The target is a bacterial ChsH2 rubredoxin-like zinc ribbon domain-containing protein.

Target sequence: MYPLRPILKTYYDSLEDGKVLGMKCQDCGKVVWPPLPTCQDCGSYNLDWIEMGDEAIIDEIRFEDSSVGGDYTFRKADEFFTEKDPYCVSVGHWPNGSHQFHAALYGVTEENKDDLIAKLPLKAKVHLIQLNGGFKSVGFELEDVEAK

Starting binder: GVTKEKAARIIELAKNGEKNILDIAYMVAYTLSKAEPDEEVEFLEYVLENYPGDKKHFAMLIREALELYYEKNGLDPSEISEDVEEYLEEVINQ

Here is the predicted structure of the unmutated complex.
């Protein structure tokens, strides 16, 4: 019988304290985020929790296509979120060498989207998203760059 | 049905990479908590059958997400459907 370790409780409890946790494989050294029961590279169960930090690097900003009028489309919160603000889907990575991840990205507007895309990659701060049912999810927010 | 549409939507989000696997497991747990008792296992079977990644890892995360959801919302974890728990355990131990 394999020992099953709590992943979600530790991960989501630490988010309530403002900390984003990932894992590091003690057999091969791979950084795993989001945390998983085994290492994606070598299959080891010998993983230790690590803090990921409060900033990541955004490599791509992706948009939901709209065929109507060619308008730029942002995603809206759905039945799972309590926040209603629009967001984009992004691709990013943690500076500690994690795999690329997909996450919600805030701070993109109609006015700044082309400028932000031209400046990628960009640093973004962790932005915690409130889920229904009392949980938080990890997203990111770009700082307002329109002042330049 | 409606539950099948929700399962397909959750799988689409997982395949496109829009939500991480932990949030996907939460979405499954949240949906199960709202589902009619006679739809729960069918929903779960669809989601696990169509999940593109490691089904054992996903089932472990769903089981944990259910327990955590019930605890966080002041619900009794013993009220989690016995058929749901049995199916998840079956997938985990394959």
């Amino acid at each position: 019988m394999y020992p099953l370790r709590p992943i979600l409780k530790t991960y989501y409890d630490s988010l309530e304290d403002g900390k984003v946790l990932g894992m590091k494989c003690q057999d091969c050294g791979k950084v795993v985020w989001p945390p998983l029961p085994t290492c994606q590279d070598c299959g080891s169960y010998n993983l230790d929790w690590i803090e990921m930090g409060d900033e990541a690097i955004i490599d791509e900003i992706r948009f939901e296509d709209s065929s109507v009028g060619g308008d730029y489309t942002f995603r809206k919160a759905d039945e799972f979120f309590t926040e209603k603000d629009p967001y984009c889907v992004s691709v990013g990575h943690w500076p500690n060498g994690s795999h690329q991840f997909h996450a919600a990205l805030y701070g993109v507007t109609e006015e700044n989207k082309d400028d932000l895309i031209a400046k990628l990659p960009l640093k973004a701060k962790v932005h915690l998203i409130q889920l229904n049912g009392g949980f938080k999810s990890v997203g990111f927010e770009l700082e307002d760059v329109e002042a330049k | 049905g409606v539950t099948k549409e929700k399962a397909a939507r959750i799988i689409e989000l997982a395949k496109n990479g829009e939500k991480n696997i932990l949030d996907i497991a939460y979405m499954v747990a949240y949906t199960l908590s709202k589902a009619e008792p006679d739809e729960e296992v069918e929903f779960l079977e669809y989601v696990l059958e169509n999940y593109p990644g490691d089904k054992k890892h996903f089932a472990m995360l769903i089981r944990e997400a259910l327990e955590l959801y019930y605890e966080k919302n002041g619900l009794d974890p013993s009220e989690i459907s016995e058929d749901v728990e049995e199916y998840l355990e079956e997938v985990i131990n394959q």

All structures and binding effects here are computed, and only experiments could confirm them.

## Variant 1: L22W + L68I

Binder Leu22, in helix 2, rests against target Tyr11, Pro34 and Pro35. Binder Leu68, in helix 4, meets target Leu8, Lys9, Tyr12 and Phe135. With both substitutions, predicted affinity is far lower than at the start.

Trp22 reaches target Leu4 and Leu36 but leaves Tyr11, while Ile68 keeps only Leu8 of its former partners. Both remain hydrophobic, so the likely problem is shape.

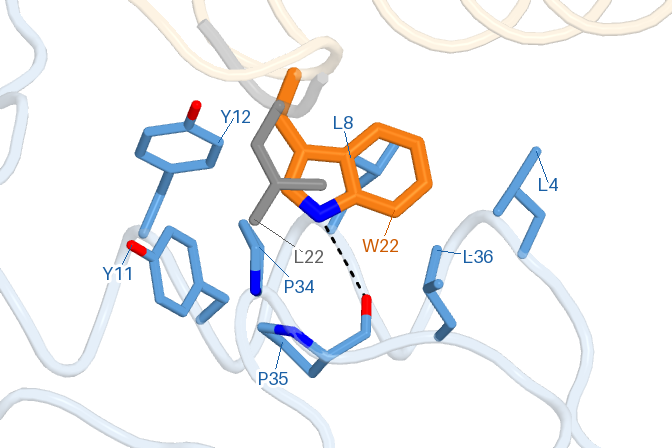
L22W near target Tyr11, Pro34 and Pro35, with the old side chain gray, the new one orange and target residues blue. The close-ups each come from a single predicted structure, whose polar contacts are dashed; only those that persist from model to model count as bonds in the text.

## Variant 2: K19I + N20F

In a binder loop, Lys19 touches target Phe81 and hydrogen-bonds to Tyr87, while Asn20 touches target Pro34. The modelled interface deteriorates.

Ile19 keeps Phe81 without the hydrogen bond, and Phe20 adds target Trp33. An aromatic ring may fit this loop poorly despite the extra contact.

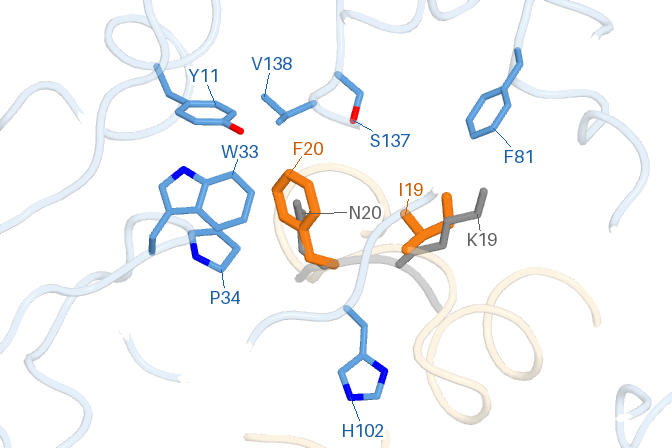
K19I and N20F with target Trp33, Pro34 and Phe81.

## Variant 3: Y30K + L61D

Binder Tyr30 lies against target Phe80 and Asn132, and binder Leu61 against target Ile7 and Leu8. By the model, this variant is less likely to bind.

Lys30 retains both partners, but Asp61 loses Ile7. Placing a carboxylate beside hydrophobic side chains probably costs hydration with little return.

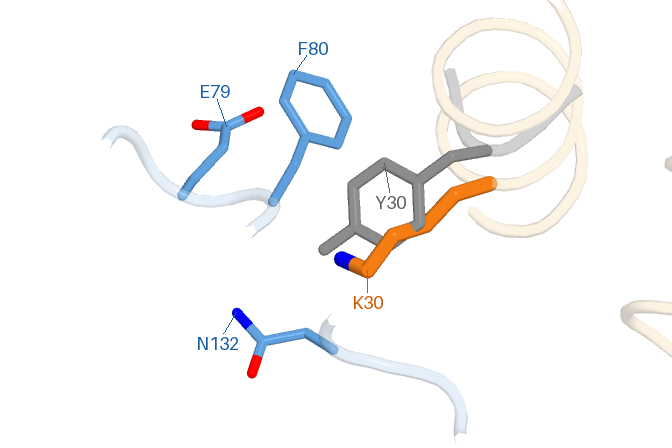
Y30K beside target Glu79, Phe80 and Asn132.

## Variant 4: K19L + L22M

These substitutions replace binder Lys19, beside target Phe81 and Tyr87, and binder Leu22, beside target Tyr11, Pro34 and Pro35. Predicted affinity is about the same, and the starting design remains the incumbent.

Leu19 keeps only Phe81. Met22 holds Tyr11 and trades the prolines for target Ile7 and Leu8, suggesting that a flexible hydrophobic chain can find comparable packing.

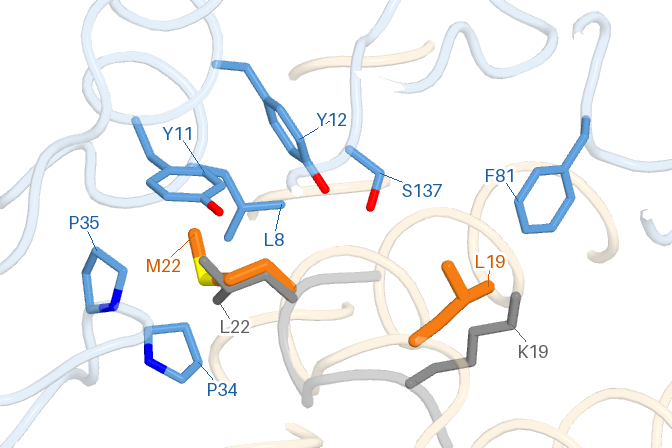
K19L and L22M with target Leu8, Tyr11 and Phe81.

## Variant 5: L68P + I92Y

Binder Leu68 bridges target Leu8, Lys9, Tyr12 and Phe135, whereas binder Ile92 has no lasting target partner. The variant is inferior by the score.

Tyr92 reaches target Leu4, but Pro68 loses the bridge. Proline lacks a backbone amide hydrogen and may also disturb helix 4.

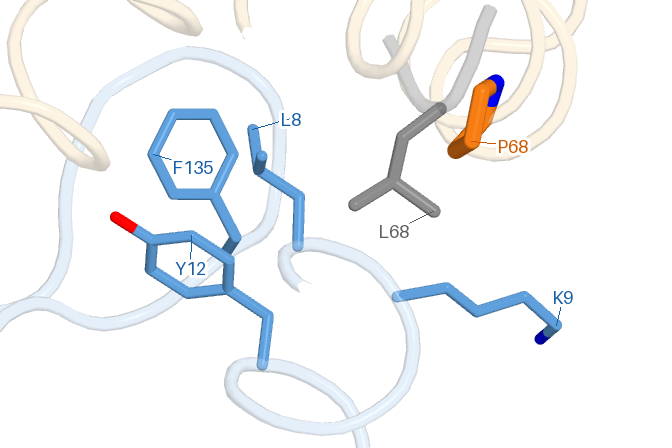
L68P near target Leu8, Lys9, Tyr12 and Phe135.

## Variant 6: K19A + L61F

Binder Lys19 contacts target Phe81 and Tyr87, and binder Leu61 contacts target Ile7 and Leu8. Predicted affinity is higher, and this variant becomes the incumbent.

Ala19 makes no persistent contact, while Phe61 spans target Ile7, Leu36 and Pro37. The ring plausibly fills a hydrophobic space between two target loop segments, although neither substitution is tested alone.

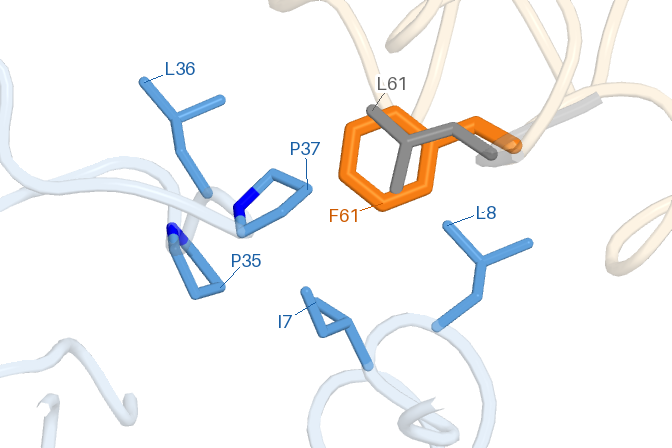
L61F among target Ile7, Leu8, Leu36 and Pro37.

## Variant 7: E18K + F61V

In the incumbent, Glu18 hydrogen-bonds to target Tyr87 and touches Val89, while Phe61 meets target Ile7, Leu36 and Pro37. The substitutions lower predicted affinity.

Lys18 forms salt bridges with target Glu64 and Asp85, but Val61 reaches only target Leu8. The new charge pairs may be unable to repay the lost packing.

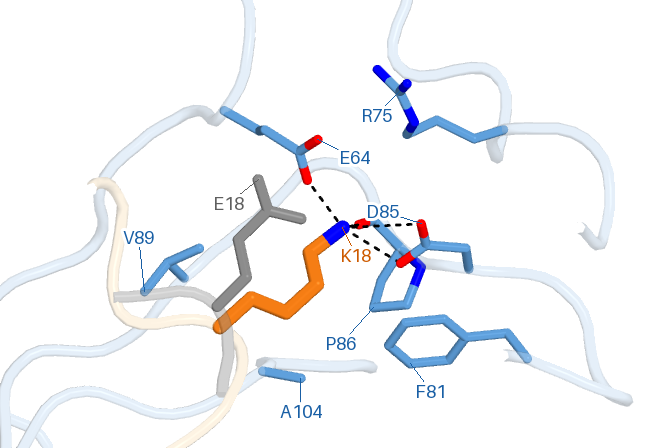
E18K with target Glu64, Asp85 and Val89.

## Variant 8: L13I + E89D

Binder Leu13 touches target Phe80, and binder Glu89 has no regular contact. By the score, the variant is level with the incumbent, which stays.

Ile13 still meets Phe80 and Asp89 remains unengaged, as one might expect of conservative substitutions.

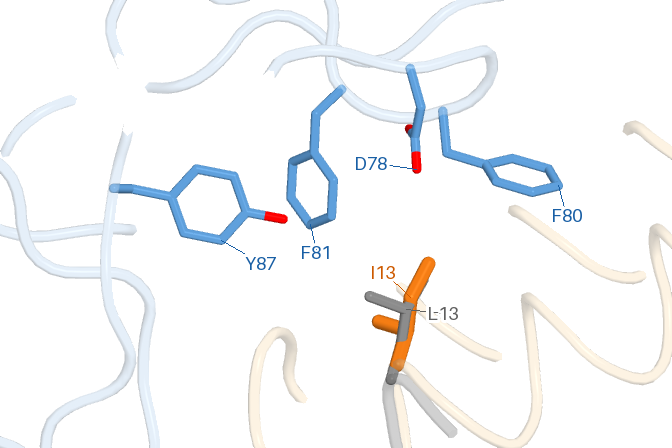
L13I near target Phe80 and Phe81.

## Variant 9: L22I + M60H

Binder Leu22 now sits among target Leu8, Tyr11, Pro34 and Pro35, and binder Met60 touches target Pro37. The modelled interface improves, and both substitutions are carried forward.

Ile22 keeps those neighbours but loses a backbone hydrogen bond to target Tyr12. His60 meets target Leu4 and hydrogen-bonds to the Arg5 backbone. That polar anchor, a better fit of isoleucine, or both could explain the gain.

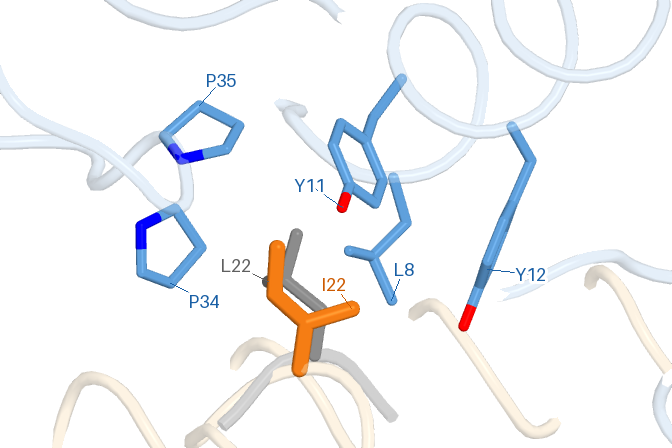
L22I among target Leu8, Tyr11, Pro34 and Pro35.

## Variant 10: N20F + H60Q

Binder Asn20 touches target Pro34, and binder His60 engages target Leu4 and Arg5. The model makes this variant far less likely to bind.

Gln60 keeps Leu4 but loses the backbone bond, while Phe20 adds target Trp33, Ala103 and Val138. Binder Ile22 also loses Pro34. Both the missing bond and crowding by the ring may contribute.

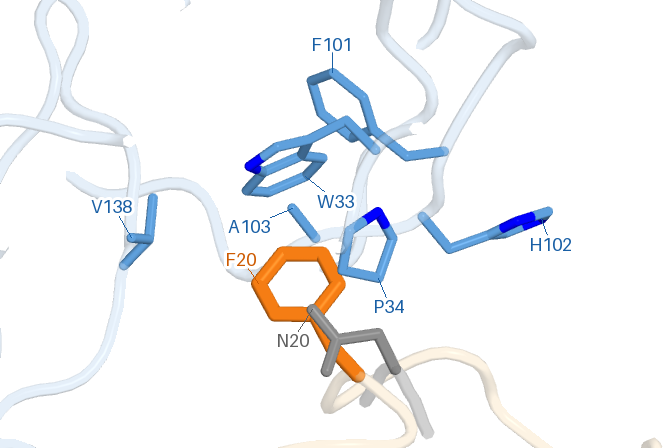
N20F with target Trp33, Pro34, Ala103 and Val138.

## Variant 11: R9E + E39K

Binder Arg9 only grazes target Arg75, and binder Glu39 has no stable target partner. Predicted affinity is essentially unchanged, so the incumbent stands.

Glu9 forms a salt bridge with target Lys76, while Lys39 finds no partner. Competition from water may leave that bridge worth little.

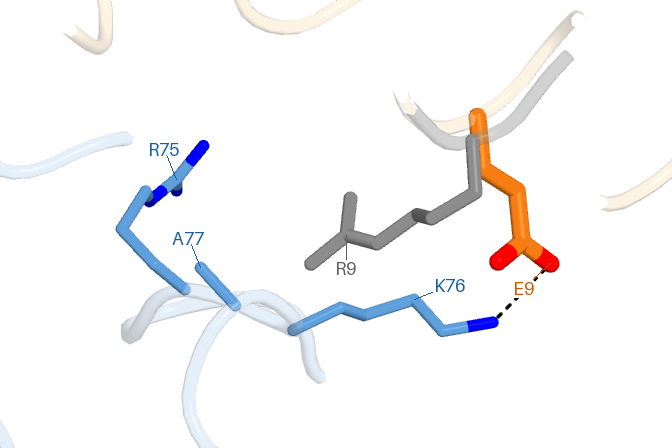
R9E beside target Arg75 and Lys76.

## Variant 12: Y26T + F61V

Binder Tyr26 lies against target Leu131 and Phe135 and bonds to the Asn132 backbone. Binder Phe61 contacts target Ile7, Leu8, Leu36 and Pro37. By the score, the result is inferior.

Thr26 keeps Phe135 and hydrogen-bonds to target Tyr12, but loses Leu131 and Asn132. Val61 again touches only Leu8. The shorter side chains probably leave space unfilled.

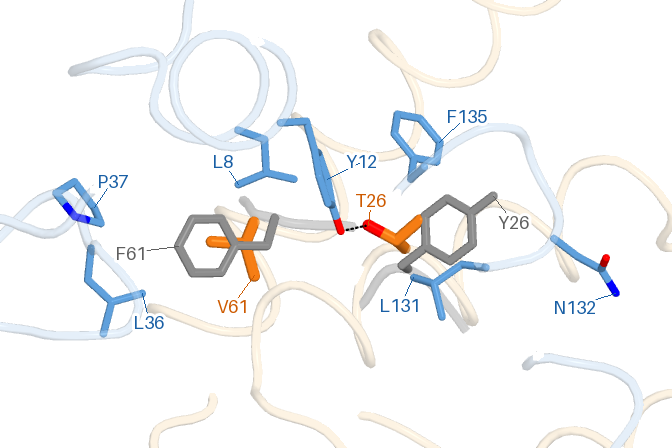
Y26T and F61V with target Leu8, Pro37, Leu131 and Phe135.

## Variant 13: I22K + E64V

Binder Ile22 contacts target Leu8, Tyr11, Pro34 and Pro35. Binder Glu64 lies along target Pro6 to Leu8, hydrogen-bonding to the Ile7 and Leu8 backbone. The modelled interface deteriorates sharply.

Val64 cannot make those bonds, and Lys22 brings charge into a largely hydrophobic site, though it bonds to the target Pro35 backbone. The binder shifts, and its His57 loses target Pro37 and Thr38. Either substitution could be responsible.

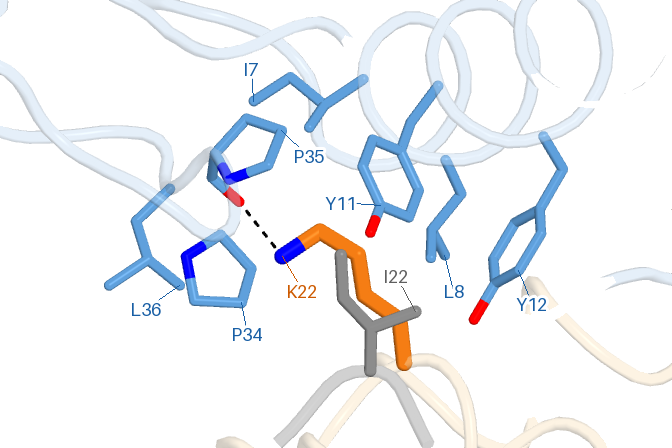
I22K among target Leu8, Tyr11, Tyr12 and Pro35.

## Variant 14: I22S + A65Y

Binder Ile22 occupies the site formed by target Leu8, Tyr11, Pro34 and Pro35, while binder Ala65 just brushes Leu8. Predicted affinity is much lower.

Ser22 makes only faint contact. Tyr65 meets Leu8 and hydrogen-bonds to target Tyr12, but apparently cannot compensate for the vacated site, and its bulk may carry a cost too.

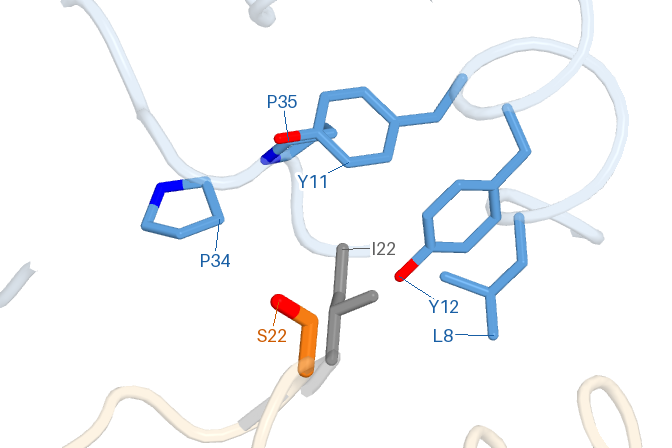
I22S near target Tyr11, Tyr12 and Pro34.

## Variant 15: G17N + E64Y

Binder Gly17 lightly contacts target Val89 and His102, and binder Glu64 holds the backbone of target Ile7 and Leu8. This variant is far inferior by the score.

Asn17 rests against His102. Tyr64 lies against target Leu4 and Arg5 without the backbone bonds, and binder His57 and His60 lose their hydrogen bonds too. Together with variant 13, this suggests that glutamate anchors helix 4 at the start of a target helix, where free amide groups suit a carboxylate.

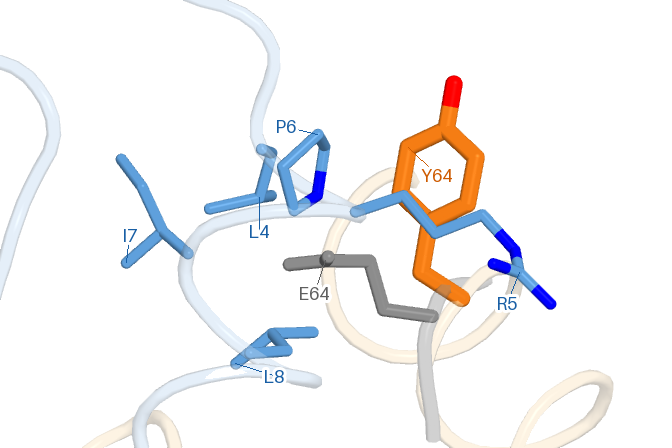
E64Y beside target Leu4, Arg5, Ile7 and Leu8.

## What the target wants

The best design is variant 9, carrying K19A + L22I + M60H + L61F. Its predicted affinity is far higher than the starting binder's, and its interface is modelled with confidence.

Final binder: GVTKEKAARIIELAKNGEANIIDIAYMVAYTLSKAEPDEEVEFLEYVLENYPGDKKHFAHFIREALELYYEKNGLDPSEISEDVEEYLEEVINQ

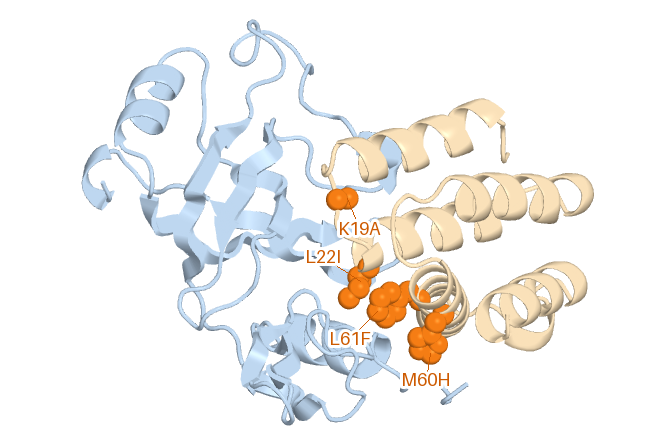
The final complex, with the target pale blue, the binder pale orange and side chains that differ from the start as orange spheres.

Because substitutions come in pairs, individual roles remain inferences. The predictions favor a medium-sized hydrophobic residue at binder position 22, against target Tyr11, Pro34 and Pro35. They also favor phenylalanine at 61, reaching from target Ile7 to Pro37, leucine at 68, between target Leu8 and Phe135, and tyrosine at 26, beside target Leu131.

Around this core, they favor side chains that hydrogen-bond to the target backbone: glutamate at 64 for Ile7 and Leu8, and histidine at 60 for Arg5. Binder position 19 can be small, and added peripheral salt bridges bring no evident benefit.

The predictions argue against tiny, charged or very bulky residues at binder position 22, small or acidic ones at 61, phenylalanine at 20, proline or isoleucine at 68, and loss of the carboxylate at 64.